# Substitutions in a minibinder directed at translation initiation factor IF-3

The target is bacterial translation initiation factor IF-3.

Target sequence: MRITNISLDNKTKKTRVNGQIYAREVRLIDAEGEQAGVMSSREALAKAEAVGLDLVEISPNTAPPVCRIMDYGKYLFELSKRSKKKSKQVQVKEIKMRPVTDIGDYQVKMRKAGEFLDAGDKVKITVRFRGREMAYQDLGRDLLDRVVRDMQEHAVIEQTPRMEGRQMVMVLSPAKGK

Starting binder sequence: PESDFIITGVEIENGRLYLFLASGDIAFIELEELRKLAEDDEYFYEIIAYFFMKAYEYRKRQLQ

Backbone model:
Amino acid sequence: MRITNISLDNKTKKTRVNGQIYAREVRLIDAEGEQAGVMSSREALAKAEAVGLDLVEISPNTAPPVCRIMDYGKYLFELSKRSKKKSKQVQVKEIKMRPVTDIGDYQVKMRKAGEFLDAGDKVKITVRFRGREMAYQDLGRDLLDRVVRDMQEHAVIEQTPRMEGRQMVMVLSPAKGK
Amino acid sequence: PESDFIITGVEIENGRLYLFLASGDIAFIELEELRKLAEDDEYFYEIIAYFFMKAYEYRKRQLQ
């Protein structure tokens, strides 16, 4: 038996969490599974926030509704993992970029690249040029040079930057021994 | 013990919801699988919003 007890009662049908809980009072079950009694939903939410977790309405049809403190995001992630095949094959993960990328988007993609490399995957960085961007191939090279500098601790270059049609491609391999 | 599933960033790309974690790990959920789990569009989008809100809350906390 997997997670069919509480989660399948809800069947991923709309489960209210945190601020979505409209009940004014709830019966709270804490993260350890202990009943904390009946309290306002605001008080229950504060308790969940105090431990860095979520307030999840597990029994909406009782009076008062029953809520539990748990890591809802982790719960959903584990559900998704169980419903799919897991692969441990070495893979080449592709990260797509534009020649002009804002710093926030760049940082997100570099964190993703680092994770793939730390997991043992190769990373193919693809800079796509569209329309007038083709005139700015130097910006693509500059971007990939920055990626190399930023990924020094995670990677070595397997394939140096080169144009392939309308995109510039570089391949990184995991650094030894991280 | 471990609310170590601390989401610092979220990205949707190539049919996946990527979850960047404070540990440095990157997790992902296939959107197709998430849609199956949700079974209706309203809940599917609420789940997506939940993940983005967690990342937003983390970034907001870092600015303080």
């Amino acid at each position: 038996m997997r997670i069919t007890n509480i989660s399948l009662d809800n069947k991923t049908k709309k489960t209210r969490v945190n601020g979505q809980i409209y009940a004014r009072e709830v019966r709270l079950i804490d993260a350890e599974g202990e009943q904390a009694g009946v309290m306002s939903s605001r008080e229950a939410l504060a308790k969940a926030e105090a431990v860095g977790l979520d307030l999840v309405e597990i029994s909406p049809n009782t009076a008062p509704p029953v809520c539990r403190i748990m890591d809802y995001g982790k719960y959903l992630f584990e559900l998704s993992k169980r419903s799919k095949k897991k692969s441990k094959q070495v893979q080449v993960k592709e990260i797509k970029m534009r020649p002009v990328t804002d710093i926030g988007d760049y940082q997100v993609k570099m964190r993703k690249a680092g994770e793939f490399l730390d997991a043992g995957d190769k990373v193919k960085i693809t800079v796509r040029f569209r329309g007038r961007e083709m005139a700015y191939q130097d910006l693509g090279r500059d971007l990939l040079d920055r990626v190399v500098r930023d990924m020094q601790e995670h990677a070595v270059i397997e394939q140096t930057p080169r144009m392939e049609g309308r995109q510039m491609v570089m391949v990184l391999s995991p650094a030894k021994g991280k | 013990p471990e609310s170590d599933f601390i989401i610092t960033g979220v990205e949707i790309e190539n049919g996946r919801l990527y979850l960047f974690l404070a540990s440095g790990d990157i997790a992902f959920i296939e959107l197709e699988e998430l849609r199956k789990l949700a079974e209706d569009d309203e809940y599917f989008y609420e789940i997506i919003a939940y993940f983005f809100m967690k990342a937003y809350e983390y970034r907001k906390r870092q600015l303080q």

All structures and effects on binding described here come from computation, and none has been measured experimentally.

## Trial 1: S3D+F28Y

In the starting binder, the first incumbent, loop residue S3 grazes target G52, L53 and D71, while F28 in strand 3 grazes target F77 and K84. The prediction makes S3D+F28Y a loser for binding. The variant cannot be placed reliably on the target, so its contacts offer no explanation, and the starting design stays.

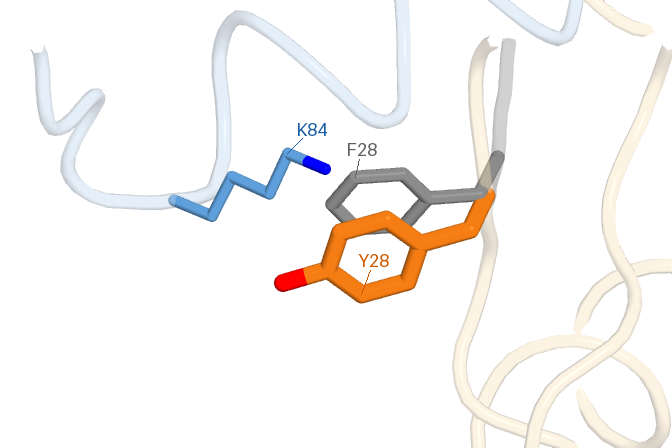
F28Y near target K84, with the variant overlaid on the earlier pose (old side chain gray, new one orange, target residues blue). Here and below, any dashes link polar atoms that lie close in one sampled model; the description keeps to bonds found in a majority of the models.

## Trial 2: L37I+Y43H

Binder L37 in helix 1 rests against target L79 and S80. Y43 in helix 2 lies against target K14 and T15 and hydrogen-bonds to T15 and Y72. With L37I+Y43H on the binder, predicted binding is up relative to the incumbent, and both substitutions are kept. The binder repositions, with I37 retaining the same partners and H43 touching only target K14. Better overall seating may outweigh the lost hydrogen bonds, but neither substitution can be credited alone.

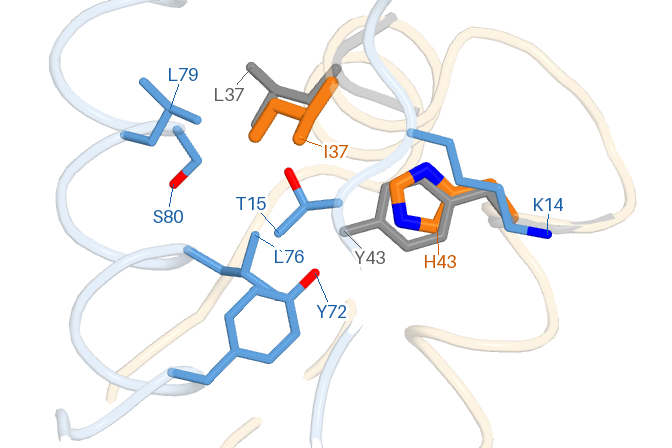
L37I+Y43H with target K14, T15, Y72, L76, L79 and S80, the old binder overlaid on the new pose.

## Trial 3: N14Y+I26Y

Neither binder N14, in a loop, nor I26, in strand 3, touches the target consistently. Should N14Y+I26Y be made, recognition of the target is expected to continue essentially unaltered. In a shifted pose, Y14 meets target I95, K112 and F116, while Y26 meets target R111 and hydrogen-bonds to E115. Binder E30 gains a salt bridge to target K93 but also approaches target D121, a repulsion that may offset the added contacts. The pair is not kept.

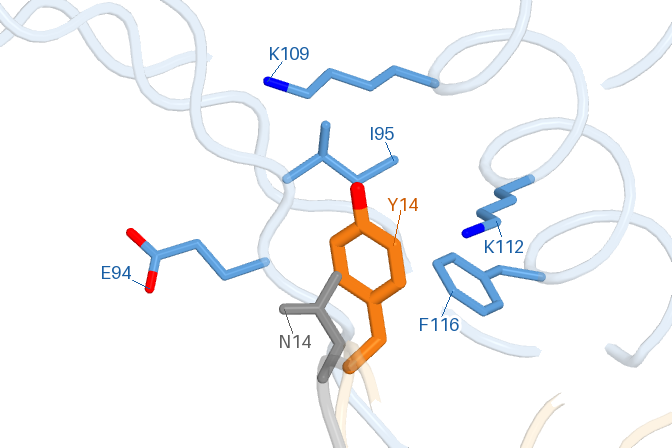
N14Y with target I95, K112 and F116, the old binder overlaid on the new pose.

## Trial 4: E33D+E39A

Binder E33 in helix 1 hydrogen-bonds to target S83 and leans on K84, while loop residue E39 brushes target K13. Applied to the incumbent, E33D+E39A is predicted to be binding-neutral. The pose moves, the shorter D33 keeps target K84 but loses S83, and A39 settles against target T12 and K14. A loss at one site may cancel a gain at the other. The incumbent stands.

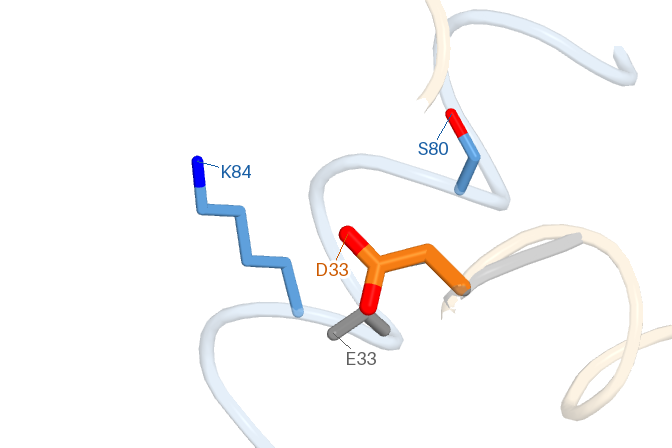
E33D with target S80 and K84, the old binder overlaid on the new pose.

## Trial 5: F28Y+Y50M

Binder F28 only skims target F77. Y50 in helix 2 fits against target D54, Y72 and G73, hydrogen-bonding to D54 and the G73 backbone. Were the binder to take on F28Y+Y50M, the computed result would be a loss of binding. In the altered pose, Y28 reaches target K93 and binder E39 engages target K14, but M50 retains only target Y72. Methionine lacks tyrosine's ring and hydroxyl, a plausible cause of the decline. Both substitutions are dropped.

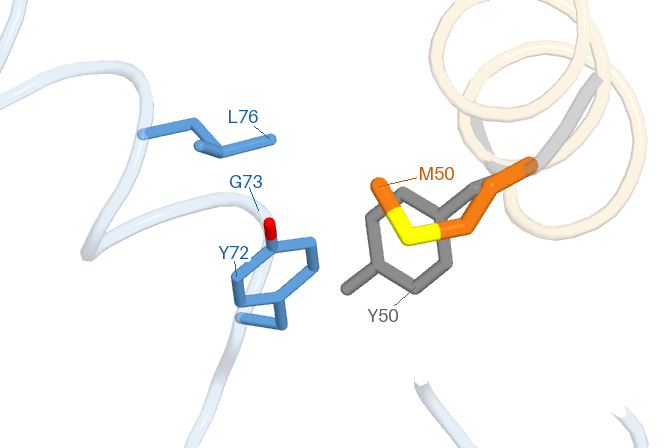
Y50M with target Y72, G73 and L76, the old binder overlaid on the new pose.

## Trial 6: E13F+Y50H

Binder E13 in strand 1 forms a salt bridge with target R162 in the incumbent's pose, and Y50 occupies its site at target D54, Y72 and G73. The calculation marks E13F+Y50H a heavy loser for binding, and it is discarded. No dependable bound arrangement emerges. Phenylalanine cannot form the salt bridge, and histidine may be too short to reproduce the tyrosine's hydrogen bonds, so either could contribute.

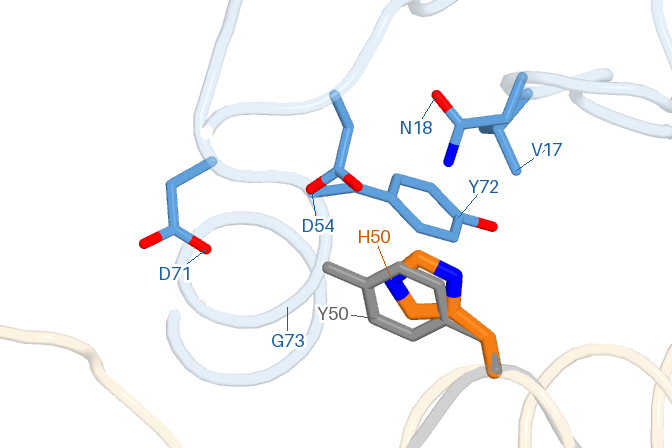
Y50H with target N18, D54, Y72 and G73, the variant overlaid on the earlier pose.

## Trial 7: G9R+E39A

Binder G9 in strand 1 has no stable partner, and E39 makes only glancing contact with target K13. With G9R+E39A on the binder, modelled binding rises, making this the new incumbent. The pose adjusts, with R9 just reaching target V108 and A39 lying against target K13 and K14. A small side chain may let the binder loop sit closer, although E39A also belongs to the neutral pair of trial 4 and cannot take sole credit.

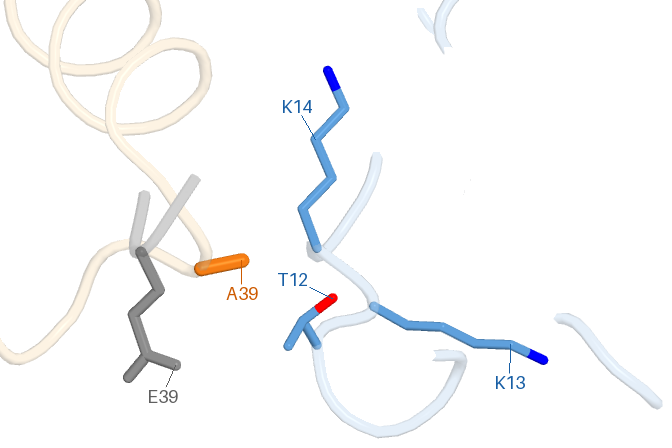
E39A with target T12, K13 and K14.

## Trial 8: I37L+A39E

This pair restores starting residues at binder I37, which contacts target L79 and S80, and A39, which contacts target K13 and K14. Should I37L+A39E be made, recognition of the target is predicted to deteriorate. The binder shifts, L37 keeps the same partners, and E39 touches target K14 without forming a salt bridge. Shape may matter more than charge here, though the two effects are not separated. I37 and A39 remain.

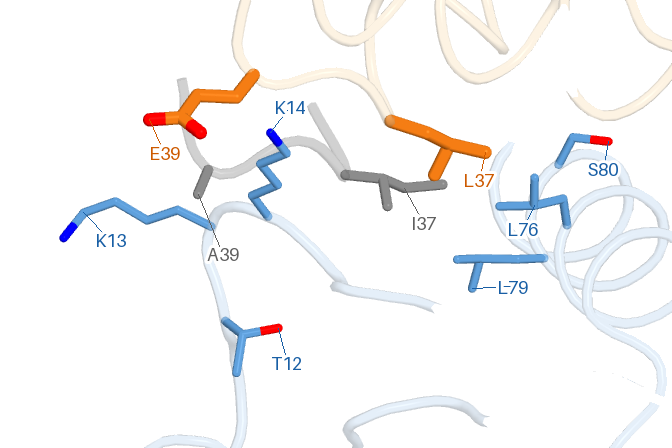
I37L+A39E with target T12, K13, K14, L76, L79 and S80.

## Trial 9: R9L+F28Q

Binder R9 and F28 lie at the fringe of the interface, lightly touching target V108 and F77, respectively. Applied to the incumbent, R9L+F28Q is computed to be binding-neutral and is not adopted. L9 has no lasting contact, Q28 still grazes target F77, and a change of pose lets binder E46 hydrogen-bond to target Q20. Neither the arginine nor the phenylalanine appears essential in this background.

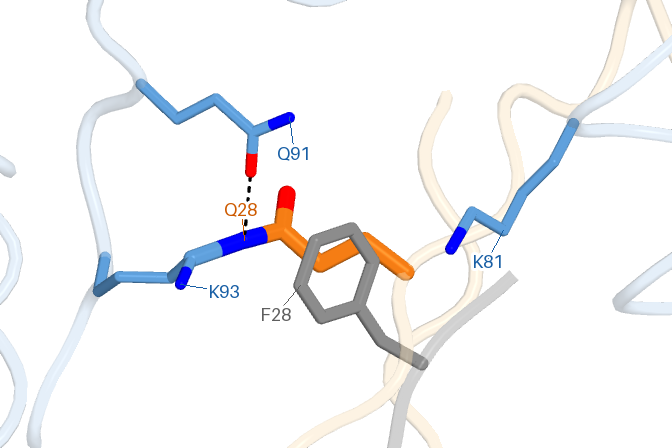
F28Q with target K81, Q91 and K93.

## Trial 10: F5I+E33D

Binder loop residue F5 nestles against target G73, K74 and F77, and E33 rests on target K84. Were the binder to take on F5I+E33D, the expected result would be a large loss of binding. The variant has no well-defined placement and is rejected. Because E33D is tolerated alongside E39A in trial 4, suspicion falls on removal of the F5 ring, whose flat surface isoleucine cannot match, but F5I is not tested alone.

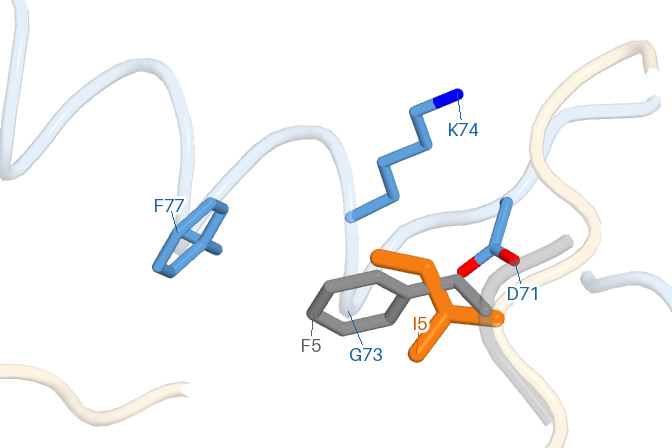
F5I with target D71, G73, K74 and F77, the variant overlaid on the earlier pose.

## Trial 11: E13K+E42Q

Binder E13 now forms a salt bridge with target K112, whereas E42 in helix 2 has no regular partner. The prediction rates E13K+E42Q neutral for binding. The pose changes, and neither new residue holds a target contact. The salt bridge seems dispensable in this setting, perhaps because ion pairs open to water often contribute little. The incumbent is retained.

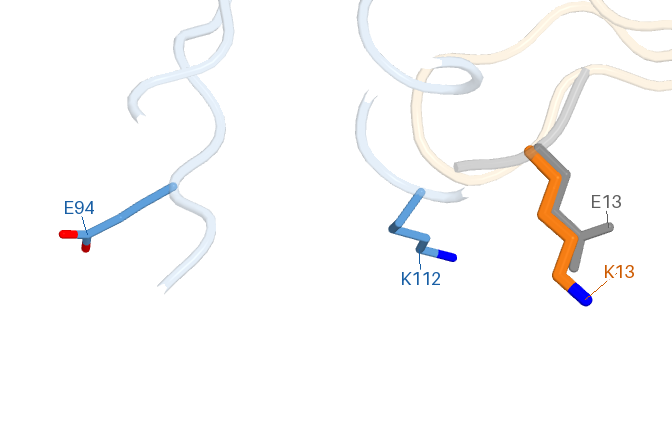
E13K with target E94 and K112.

## Trial 12: A27K+F28Y

In binder strand 3, A27 sits against target F77, which neighbouring F28 only brushes. With A27K+F28Y on the binder, predicted binding is up, and the pair is carried forward. K27 preserves the contact with target F77 and adds a salt bridge to E115. Y28 hydrogen-bonds to target K84 and K93 and lies against F116. Both residues offer a nonpolar stem or ring with a polar tip, which probably suits this mixed aromatic and charged surface. Their separate contributions are unresolved.

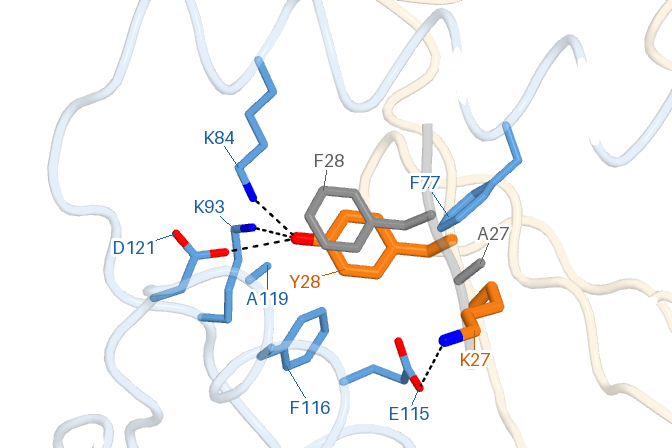
A27K+F28Y with target F77, K84, K93, E115 and F116.

## Trial 13: A39Q+Y50M

Binder A39 adjoins target K13 and K14, while Y50 contacts target Y72 and hydrogen-bonds to D54 and the G73 backbone. Should A39Q+Y50M be made, modelled recognition of the target deteriorates sharply. Q39 keeps the alanine's partners and adds target T12, but M50 again holds only target Y72. Together with trials 5 and 6, this suggests that losing the tyrosine's interactions is the main cost. Neither substitution is kept.

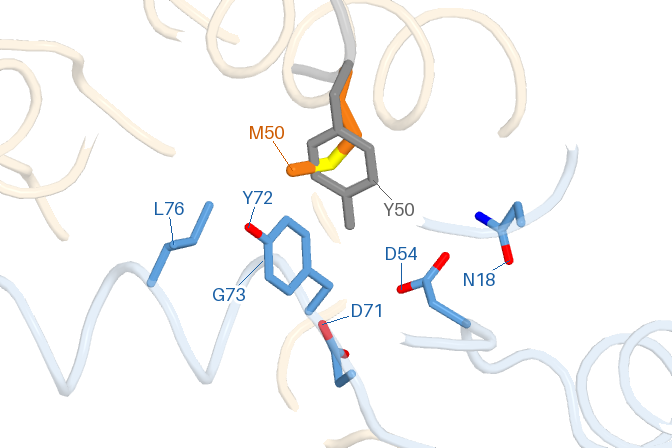
Y50M with target N18, D54, D71, Y72, G73 and L76.

## Trial 14: R16K+I29L

Binder R16 in strand 2 lies along target F116, and I29 in strand 3 contacts target F77. Applied to the incumbent, R16K+I29L leaves predicted binding about the same. K16 keeps target F116 but places its positive charge near target K93, L29 adds target S80, and binder Y28 loses its hydrogen bond to target K84. These conservative substitutions may trade small gains for small losses, and the incumbent stays.

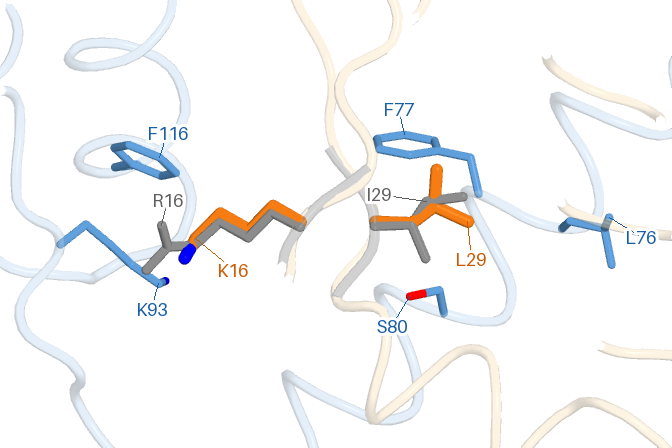
R16K+I29L with target L76, F77, S80, K93 and F116.

## Trial 15: R16D+E30D

Binder R16 contacts target F116, and E30 in strand 3 forms a salt bridge with target K93. Were the binder to take on R16D+E30D, the computed result would be an improvement in binding, so this variant becomes the incumbent. D16 and D30 both pair with target K93, and D16 still touches F116, although binder Y28 loses its hydrogen bond to target K84. An acid at position 16 plausibly complements target K93 better than arginine or lysine does, but E30D may share the credit.

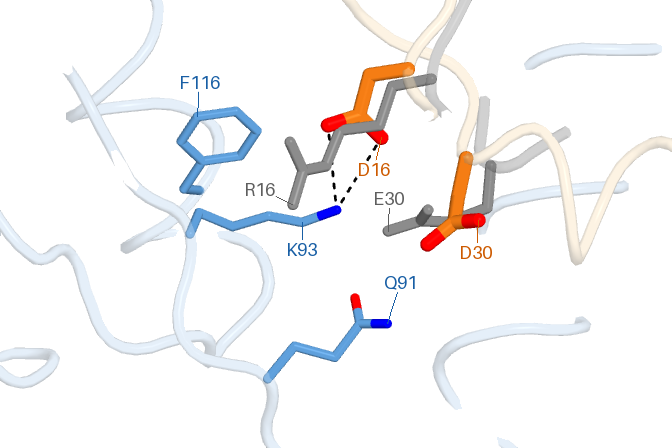
R16D+E30D with target Q91, K93 and F116.

## Trial 16: D16S+I47V

Binder D16 engages target K93 and F116, and I47 in helix 2 abuts target L76. The prediction makes D16S+I47V a loser for binding, and it is set aside. S16 loses the salt bridge and scarcely reaches either partner, while V47 still meets target L76. New contacts from binder I26, Y28 and D30 to target K112, D121 and K84, respectively, do not make up the difference. The missing charge, the smaller hydrophobic side chain or both may be responsible.

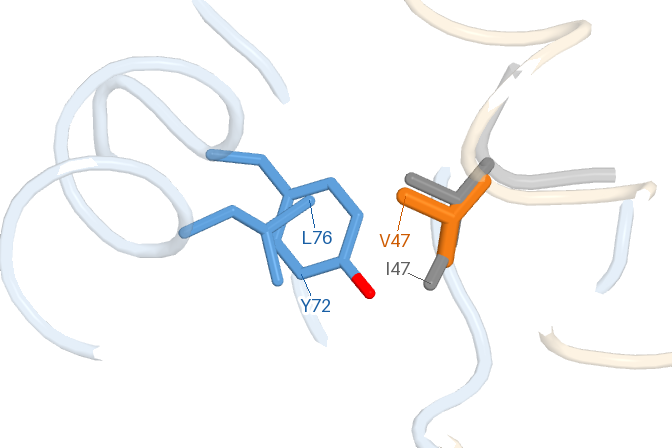
I47V with target Y72 and L76.

## Trial 17: E2P+E13K

Binder loop residue E2 makes no persistent contact, and E13 forms a salt bridge with target K112. With E2P+E13K on the binder, expected binding is down, and the incumbent holds. Neither new residue engages the target. Binder E11 and Y18 also lose target K112, and D16 loses its salt bridge to target K93, while D30 gains one to target K84. Charge reversal may unsettle this network, but E13K is tolerated in trial 11, so the cost either depends on context or involves E2P.

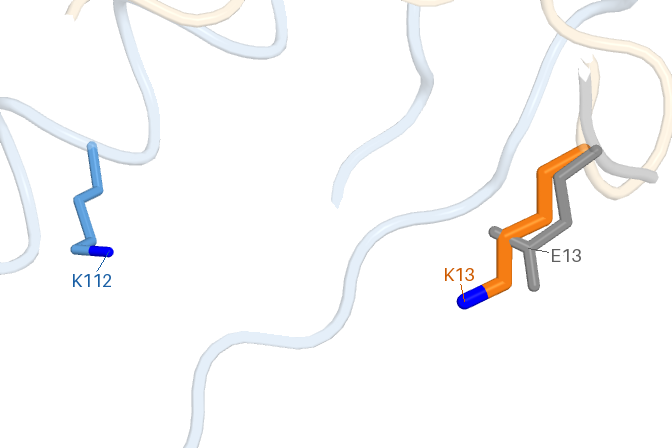
E13K with target K112.

## The resulting design

The best design is that of trial 15, carrying G9R+R16D+A27K+F28Y+E30D+L37I+E39A+Y43H. Its predicted binding is far better than that of the starting design, and its interface is modelled with confidence.

Final binder sequence: PESDFIITRVEIENGDLYLFLASGDIKYIDLEELRKIAADDEHFYEIIAYFFMKAYEYRKRQLQ

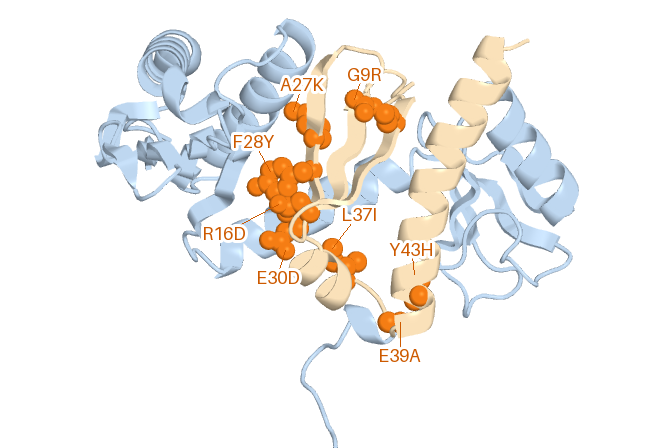
The whole final complex, with the target pale blue, the binder pale orange and side chains that differ from the start as orange spheres.

## What the target wants from a binder

The predictions favor aromatic and aliphatic side chains along the target helix spanning Y72 to S80. Binder F5 covers target G73, K74 and F77, while Y50 combines ring contact with hydrogen bonds to target D54 and G73. Binder I29, I37, I47 and F51 complete this surface. Salt bridges flank it, from binder D4, E46 and K54 to target K74, K14 and D54, respectively.

On the binder's strands, the predictions favor complementary charges: acids at 16 and 30 for target K93, acids at 11 and 13 for target K112, and lysine at 27 for target E115. Binder Y18 and Y28 cover target F116, and F20 and I26 cover target V108. Beside target K14, the favored design has alanine at 39 and histidine at 43, both smaller than the residues they replace.

Because the substitutions come in pairs, preferences at single positions remain inferences. The predictions argue most strongly against replacing binder Y50 or F5, and more tentatively against restoring glutamate at 39 or removing the acids that face target K93 and K112 once that network is in place.